A binder for this site on a phage-related protein from Nitrospira had to deal with two kinds of chemistry at once. Greasy leucine, isoleucine and phenylalanine side chains, which favor burial, lay right beside arginines, lysines and a glutamate, which need water or a polar partner. All the structures and binding effects described here were computed, and none were measured.

The target sequence: MKSITFHPKALAFIRDQSPLLKRELGEALRDLQKGISIGLPLSRPMPSVASGAHELRVRSTTTTVRVFYFVKLADTILVFHGFQKKTQKTPAHEIALGQRRLQEMVDGND

The starting design, a 65-residue minibinder: DEEEEFEGKLLAPFLILEYLLAALEENPNDPRVIREYRRYYRAYRRVRRRLRRIRRRRRRRRRRR

This is the structural model for those sequences.
Amino acid sequence: MKSITFHPKALAFIRDQSPLLKRELGEALRDLQKGISIGLPLSRPMPSVASGAHELRVRSTTTTVRVFYFVKLADTILVFHGFQKKTQKTPAHEIALGQRRLQEMVDGND
Amino acid sequence: DEEEEFEGKLLAPFLILEYLLAALEENPNDPRVIREYRRYYRAYRRVRRRLRRIRRRRRRRRRRR
């Protein structure tokens, strides 16, 4: 069973979300931890962030958020960025934040 | 620090337990869901107990002689 690690900023964002949104994320994380691939429409590749990065599309009744994750080869899932979707297109600054936060977790700088 | 790291370790099992509780509400006698809930609940409780110990041991006075 794979381990799950959160970047501190992603952790803080997720903790503030609604119970329904947390429940949806909990189902997805359980599947990822079991090694189950999540495909469209719930998850999509995000090569603009990094090769192997993905975006979860998590909904509640009133809110949609995006959660970036990366599955490390052997046994670790890195959840490194989350944000509320305000536009159809992922803003460039969210991509840049994702790139930086993933790098911080991979390098162990934090 | 160590306290913050263990607080972070609670989130994944907490989120998964939220989902599994909802699944049990829909299907309370499914043995696979019950077993899975118990597994994640034990993991969650282990992290909580460890965090409680860390908070107790936060005393600065740990051996100053």
């Amino acid at each position: 069973m794979k381990s799950i690690t959160f970047h501190p900023k992603a952790l803080a964002f997720i903790r503030d979300q609604s119970p329904l949104l947390k429940r949806e994320l909990g189902e997805a994380l359980r599947d990822l931890q079991k090694g189950i691939s999540i495909g469209l429409p719930l998850s999509r590749p995000m090569p603009s962030v990094a090769s192997g990065a993905h975006e979860l599309r998590v909904r509640s009744t009133t809110t949609t958020v995006r959660v970036f994750y990366f599955v490390k080869l052997a046994d670790t899932i890195l959840v490194f960025h989350g944000f509320q979707k305000k536009t159809q297109k992922t803003p460039a600054h969210e991509i840049a934040l994702g790139q930086r936060r993933l790098q911080e977790m991979v390098d162990g700088n934090d | 620090d160590e306290e913050e790291e263990f607080e972070g370790k609670l989130l994944a099992p907490f989120l998964i337990l939220e989902y599994l509780l909802a699944a049990l509400e829909e299907n309370p006698n499914d043995p696979r869901v019950i077993r899975e809930y118990r597994r994640y609940y034990r993991a969650y409780r282990r992290v909580r107990r460890r965090l409680r110990r860390i908070r107790r041991r936060r005393r600065r006075r740990r051996r100053r002689r």

The binder's first helix supplied most of the modelled interface. Its L11, A12, L15 and I16 covered a hydrophobic patch that included the target's I4, F6, L11, I14, L25 and L29, while its Y19 lay against target G26, E27 and R30. From the second helix, E36 formed salt bridges with target R30 and K34, and Y40 hydrogen-bonded to target Q33. Each variant was made from the best design so far, the current lead, and compared with it. Mutations always refer to the binder.

E18M, in the first helix, was predicted to be deleterious. The glutamate had only grazed target R23, whereas methionine rested against target P19, K22 and R23. Losing a negative charge near basic residues may have outweighed the extra packing, and the starting design remained the lead.

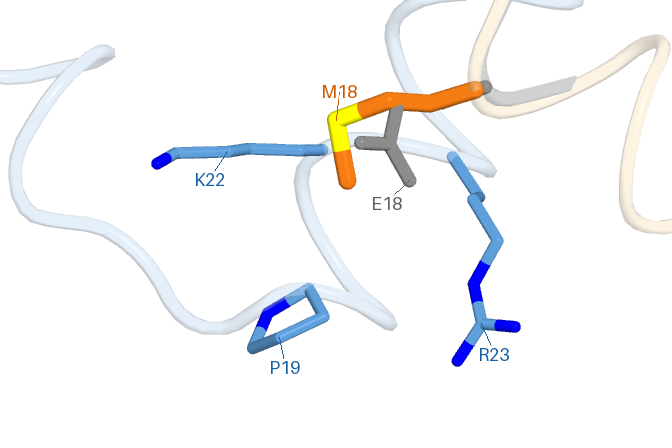
E18M near target P19, K22 and R23, with the old side chain in gray, the new one in orange and target residues in blue. Only one of the repeated predictions is pictured each time, with dashes for its possible hydrogen bonds; the description keeps to bonds found in a majority of the models.

E18D also came out as deleterious in the prediction. The shorter acid made a salt bridge with target R23, and binder R39 reached target M1, but binder L15 lost touch with target I14. Aspartate suits helices less well than glutamate, which may have contributed. Glutamate stayed.

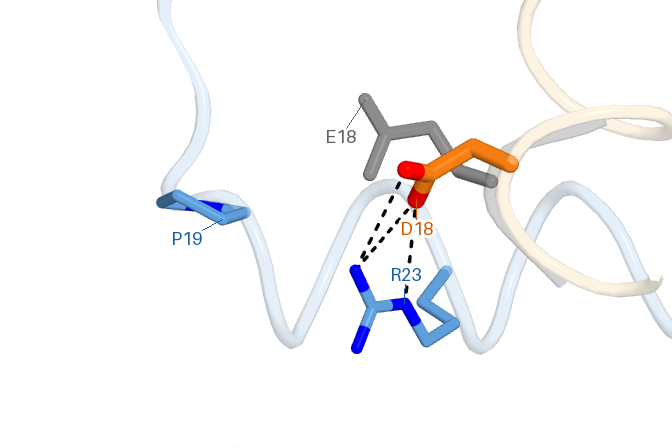
E18D with target P19 and R23.

A12Y was predicted to be strongly deleterious. Alanine had tucked its methyl group against I4 and F6 on the target's strand, and with tyrosine the binder could no longer be placed reliably. There was probably too little room for a ring.

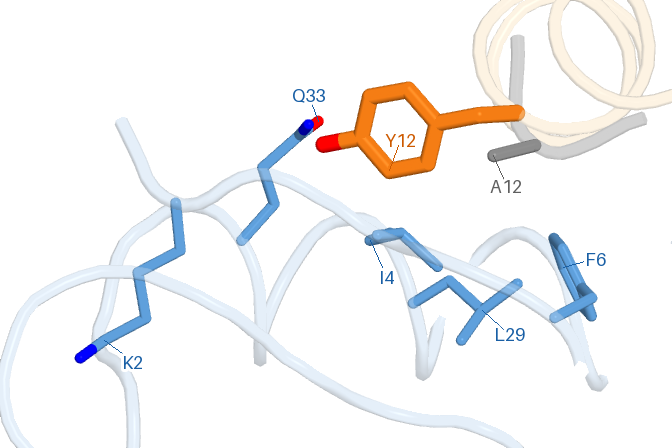
A12Y laid onto the lead's pose, near target I4, F6, L29 and Q33.

For Y19K, the prediction was severely deleterious. Tyrosine had covered G26, E27 and R30 on a target helix, and the lysine variant had no dependable binding mode. Glycine leaves a flat opening on a helix surface, which a ring can plausibly cover better than a thin, charged chain.

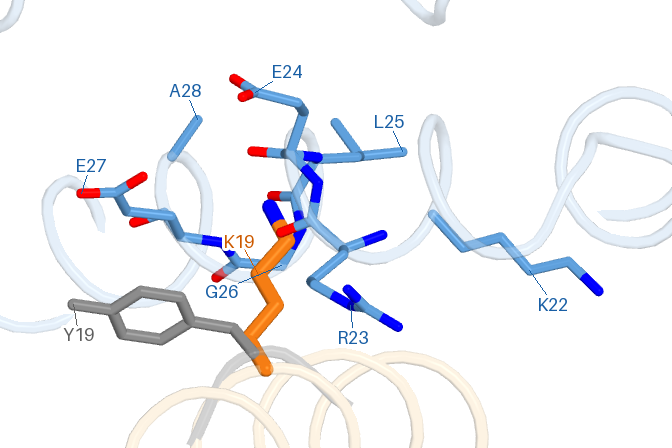
Y19K superimposed on the lead's pose, beside target K22, R23, G26 and E27.

L15M was predicted to be neutral. Methionine met the same target residues as leucine, I14, K22 and L25, although binder Y19 slipped off target G26. A flexible hydrophobic chain of similar size seemed an adequate substitute, but the lead kept its leucine.

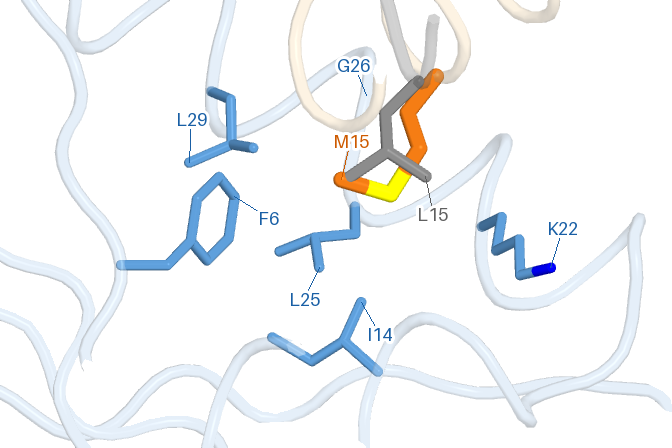
L15M among target F6, I14, K22, L25 and L29.

The pair A12L and E36Y was predicted to be highly deleterious, and the complex became too uncertain to read. Leucine added bulk where alanine had met target I4 and F6, while tyrosine removed the charge that paired with target R30 and K34. Either could have been responsible.

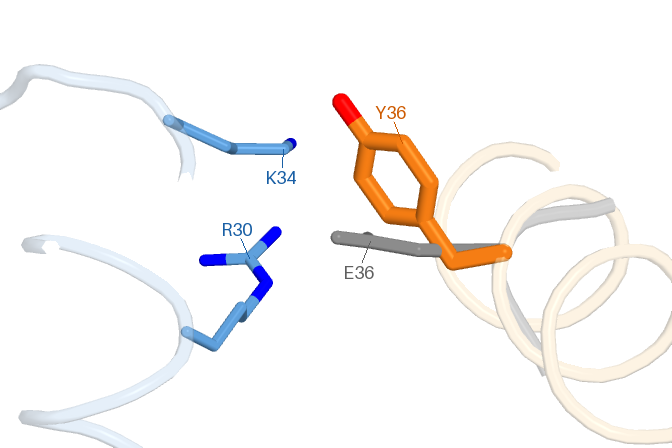
E36Y from the double variant, overlaid on the lead's pose with target R30 and K34.

L15D had a strongly deleterious predicted effect. Leucine's packing against target I14, K22 and L25 gave way to an unresolved interface. Burying a carboxylate among hydrocarbons means stripping away its water, a cost that the nearby lysine apparently could not repay.

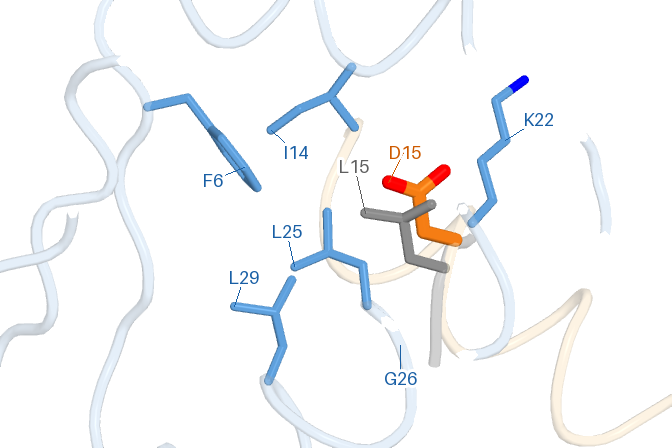
L15D placed in the lead's pose, among target I14, K22, L25 and L29.

Together, E5L and L21G were predicted to be beneficial, and this variant became the current lead. Neither position, both in the first helix, touched the target consistently before or after. The contacts therefore offered no explanation, and neither mutation could be credited alone.

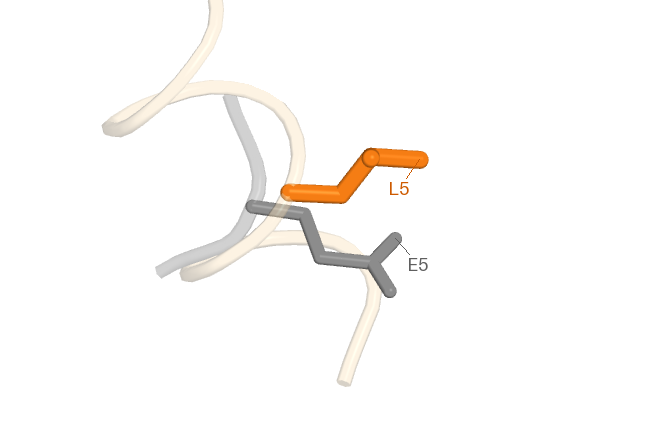
E5L, with no target residue close enough to draw.

Y40W, in the second helix, was predicted to be very deleterious. In the current lead, tyrosine leaned on target M1 and hydrogen-bonded to target Q33. With tryptophan, no trustworthy arrangement emerged, perhaps because its larger double ring did not fit.

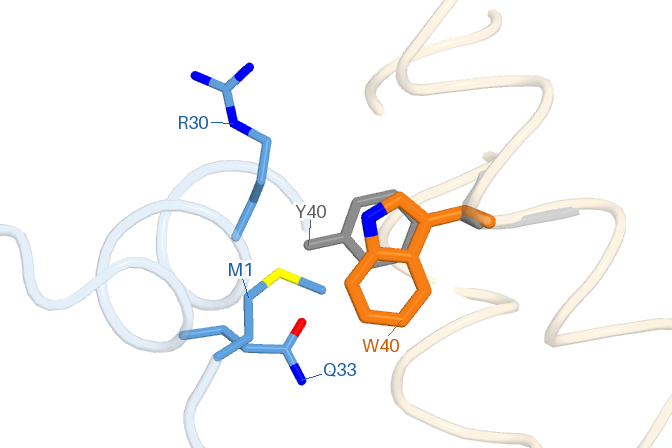
Y40W laid onto the lead's pose, near target M1, R30 and Q33.

The modelled effect of Y19I was sharply deleterious. The ring's contacts with target G26, E27 and R30 were replaced by no well-defined interface. Hydrophobicity alone seemed insufficient here, since isoleucine is greasy but lacks tyrosine's reach and flat face.

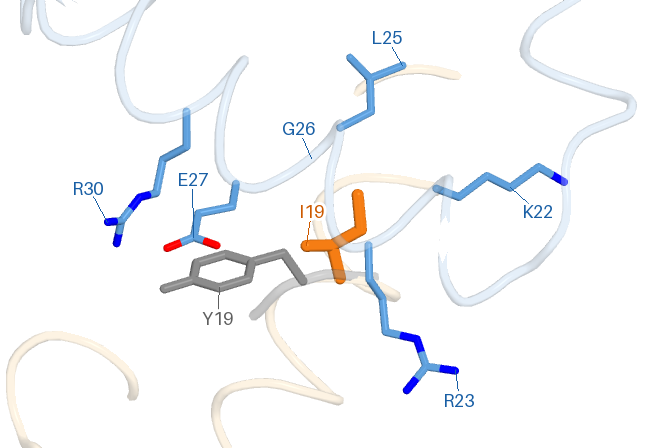
Y19I overlaid on the lead's pose, near target G26, E27 and R30.

Y40L was neutral in the prediction and was not kept. Leucine gave up both the packing on target M1 and the hydrogen bond to target Q33, while binder L20 picked up a contact with target R30. That hydrogen bond thus looked dispensable, which suggested that tryptophan's problem had been its bulk or shape.

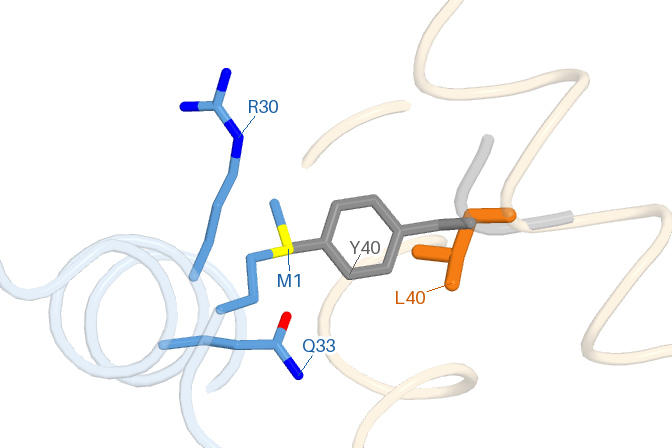
Y40L with target M1, R30 and Q33.

P13L was predicted to be beneficial and was carried forward. Neither proline nor leucine made a lasting target contact. Elsewhere, binder I16 left target G26 and binder R39 drew near the like-charged target K34, neither an obvious advantage. Proline lacks the backbone NH that a helix uses for hydrogen bonding, so replacing it may have steadied the helix between A12 and L15.

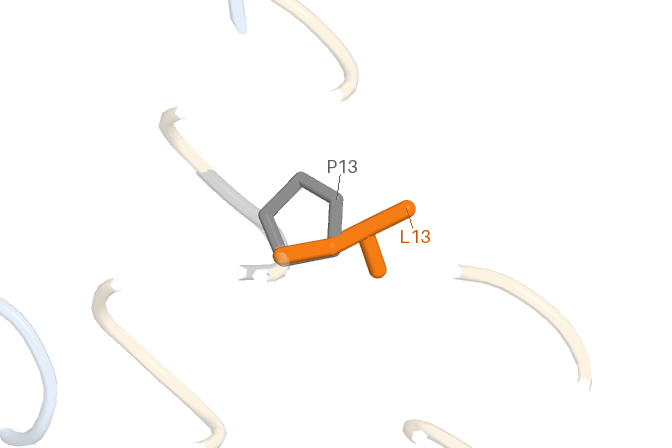
P13L, which had no target residue near enough to show.

Y19Q was predicted to be heavily deleterious. Where tyrosine had spanned target G26, E27 and R30, glutamine left the binder's position in doubt. An uncharged polar group evidently did not make up for the ring, again pointing to the value of a broad packing surface.

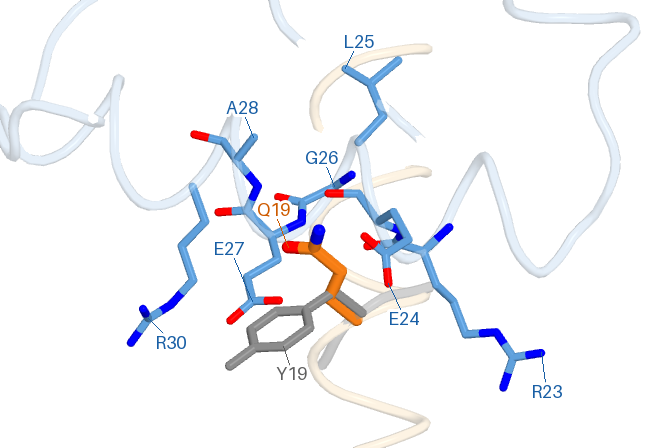
Y19Q set in the lead's pose, beside target R23, G26, E27 and R30.

With V33T, in the second helix, the predicted effect was neutral. Neither of these similarly shaped residues engaged the target steadily. Binder R39 was no longer close to target K34, but easing that possible repulsion brought no clear gain, and valine was retained.

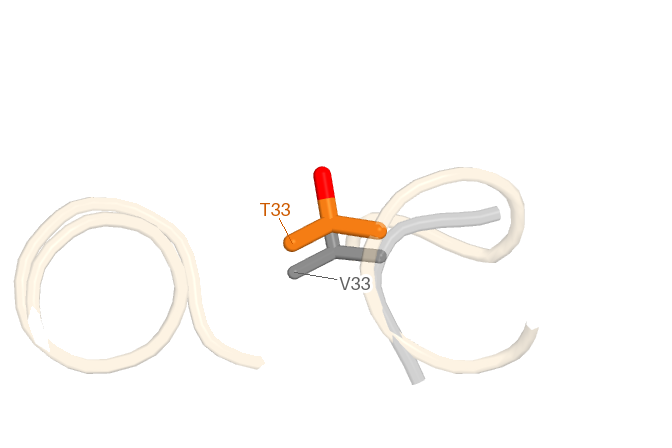
V33T, with no target residue within drawing range.

Combining G8S with Y19R was predicted to be strongly deleterious. Glycine had just brushed target F6 and L11, tyrosine had lain over target G26, E27 and R30, and the double variant could not be positioned with confidence. Given the earlier substitutions, losing tyrosine was the likely cause, though serine's effect was never isolated.

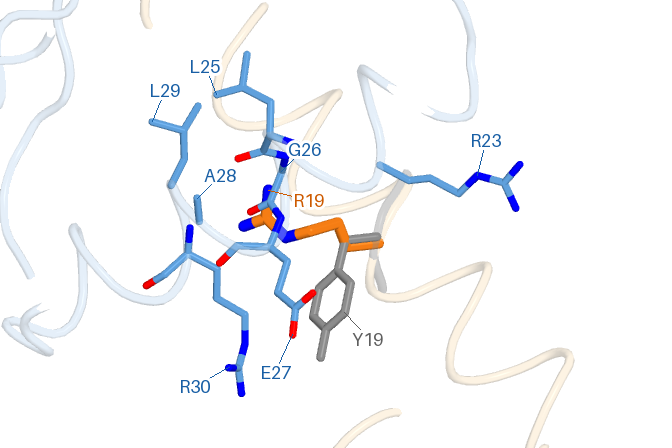
Y19R from the double variant, laid onto the lead's pose near target G26, E27 and R30.

L11F was predicted to be beneficial and gave a new lead. The binder's leucine had been touching target F6, L11 and I14, and phenylalanine kept those contacts while extending to target R15. The start of the binder also engaged, with E4 against target P8 and L5 packing on target T5 and forming a backbone hydrogen bond with it. Binder R39 moved clear of target K34. The larger ring probably filled this hydrophobic patch more completely.

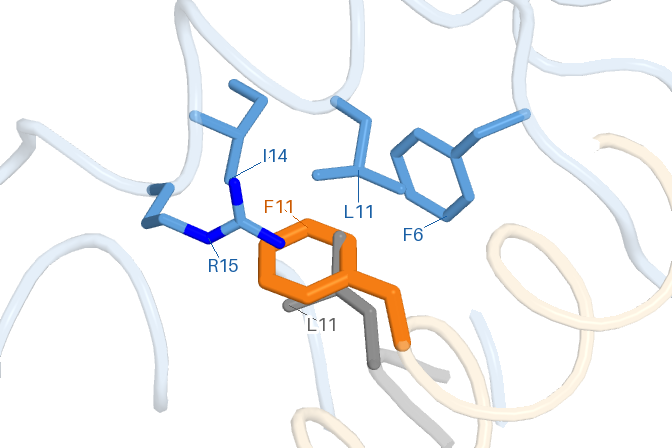
L11F against target F6, L11, I14 and R15.

R39E, a charge reversal in the second helix, was predicted to be neutral. Arginine had rested on target M1, whereas glutamate found no regular partner. That peripheral contact appeared to matter little, and the lead was unchanged.

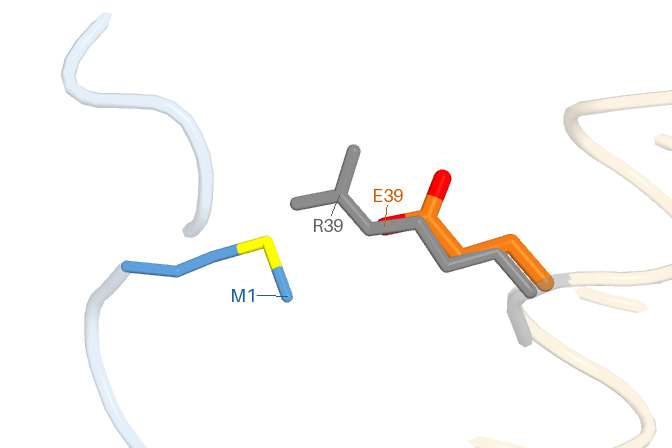
R39E with target M1.

For F11I, the computed effect was strongly deleterious. Isoleucine still touched target L11 and R15 but lost the ring's contacts with target F6 and I14. The links from binder E4 and L5 to target P8 and T5 vanished too. Being smaller and branched close to the backbone, isoleucine probably could not span the patch, so phenylalanine stayed.

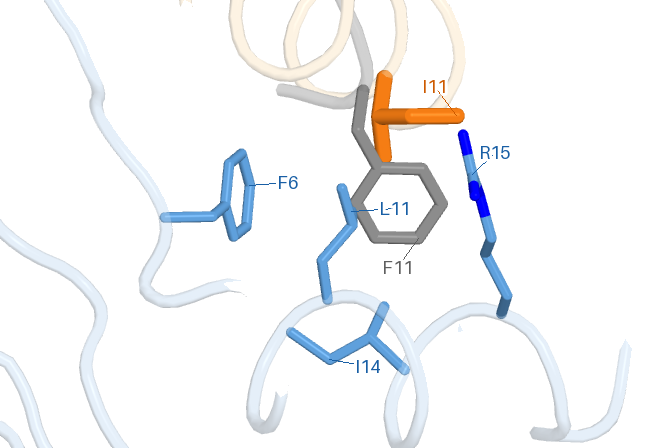
F11I with target F6, L11, I14 and R15.

L15Y was predicted to be severely deleterious. In the current lead, leucine was enclosed by target F6, I14, K22, L25 and L29, and tyrosine yielded no credible binding geometry. A pocket that accepted leucine or methionine was presumably too tight for a rigid ring, or a poor home for its hydroxyl.

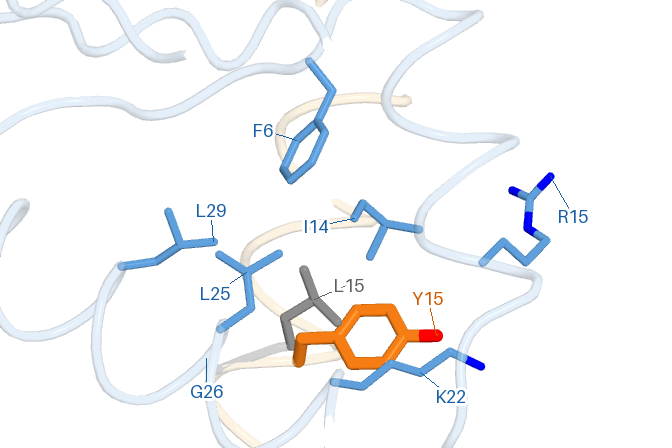
L15Y superimposed on the lead's pose, among target F6, I14, K22, L25 and L29.

The best design overall carried E5L, L11F, P13L and L21G. It was predicted to bind far better than the starting design, with a confidently modelled interface.

Its sequence: DEEELFEGKLFALFLILEYLGAALEENPNDPRVIREYRRYYRAYRRVRRRLRRIRRRRRRRRRRR

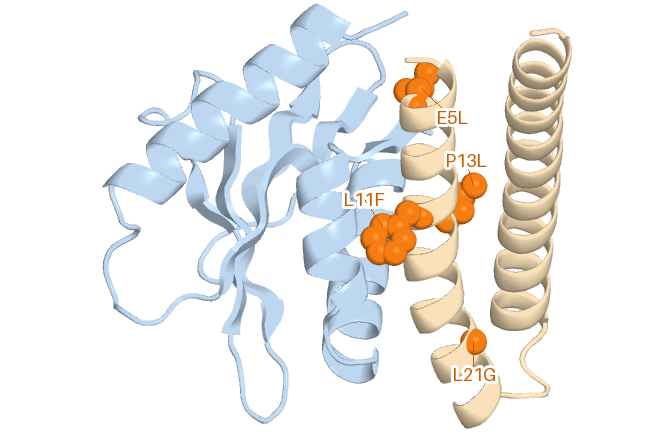
The final complex, with the target in pale blue, the binder in pale orange and the side chains that differ from the start as orange spheres.

For this target, the predictions favored a helix with side chains sized to each part of the hydrophobic patch. Binder position 11 did best with phenylalanine against target F6, L11, I14 and R15, and poorly with isoleucine. Position 12 favored a small alanine facing target I4 and F6. Position 15 suited leucine or methionine, with a buried acid or a tyrosine to be avoided. Position 19 needed its tyrosine over target G26 and E27, as every replacement tried, none of them aromatic, fared far worse.

Around that core, the best design kept binder I16 against target L29 and R30, and binder E36 paired with target R30 and K34, though neither was tested alone. The edges were partly forgiving: position 39 accepted either charge and position 40 accepted leucine, though not tryptophan, while position 18 preferred glutamate to alternatives that made more contact. Residues without steady target contacts also counted, with leucine favored over proline at position 13. Above all, the predictions favored a close fit at binder positions 11, 12, 15 and 19 over extra contacts at the rim.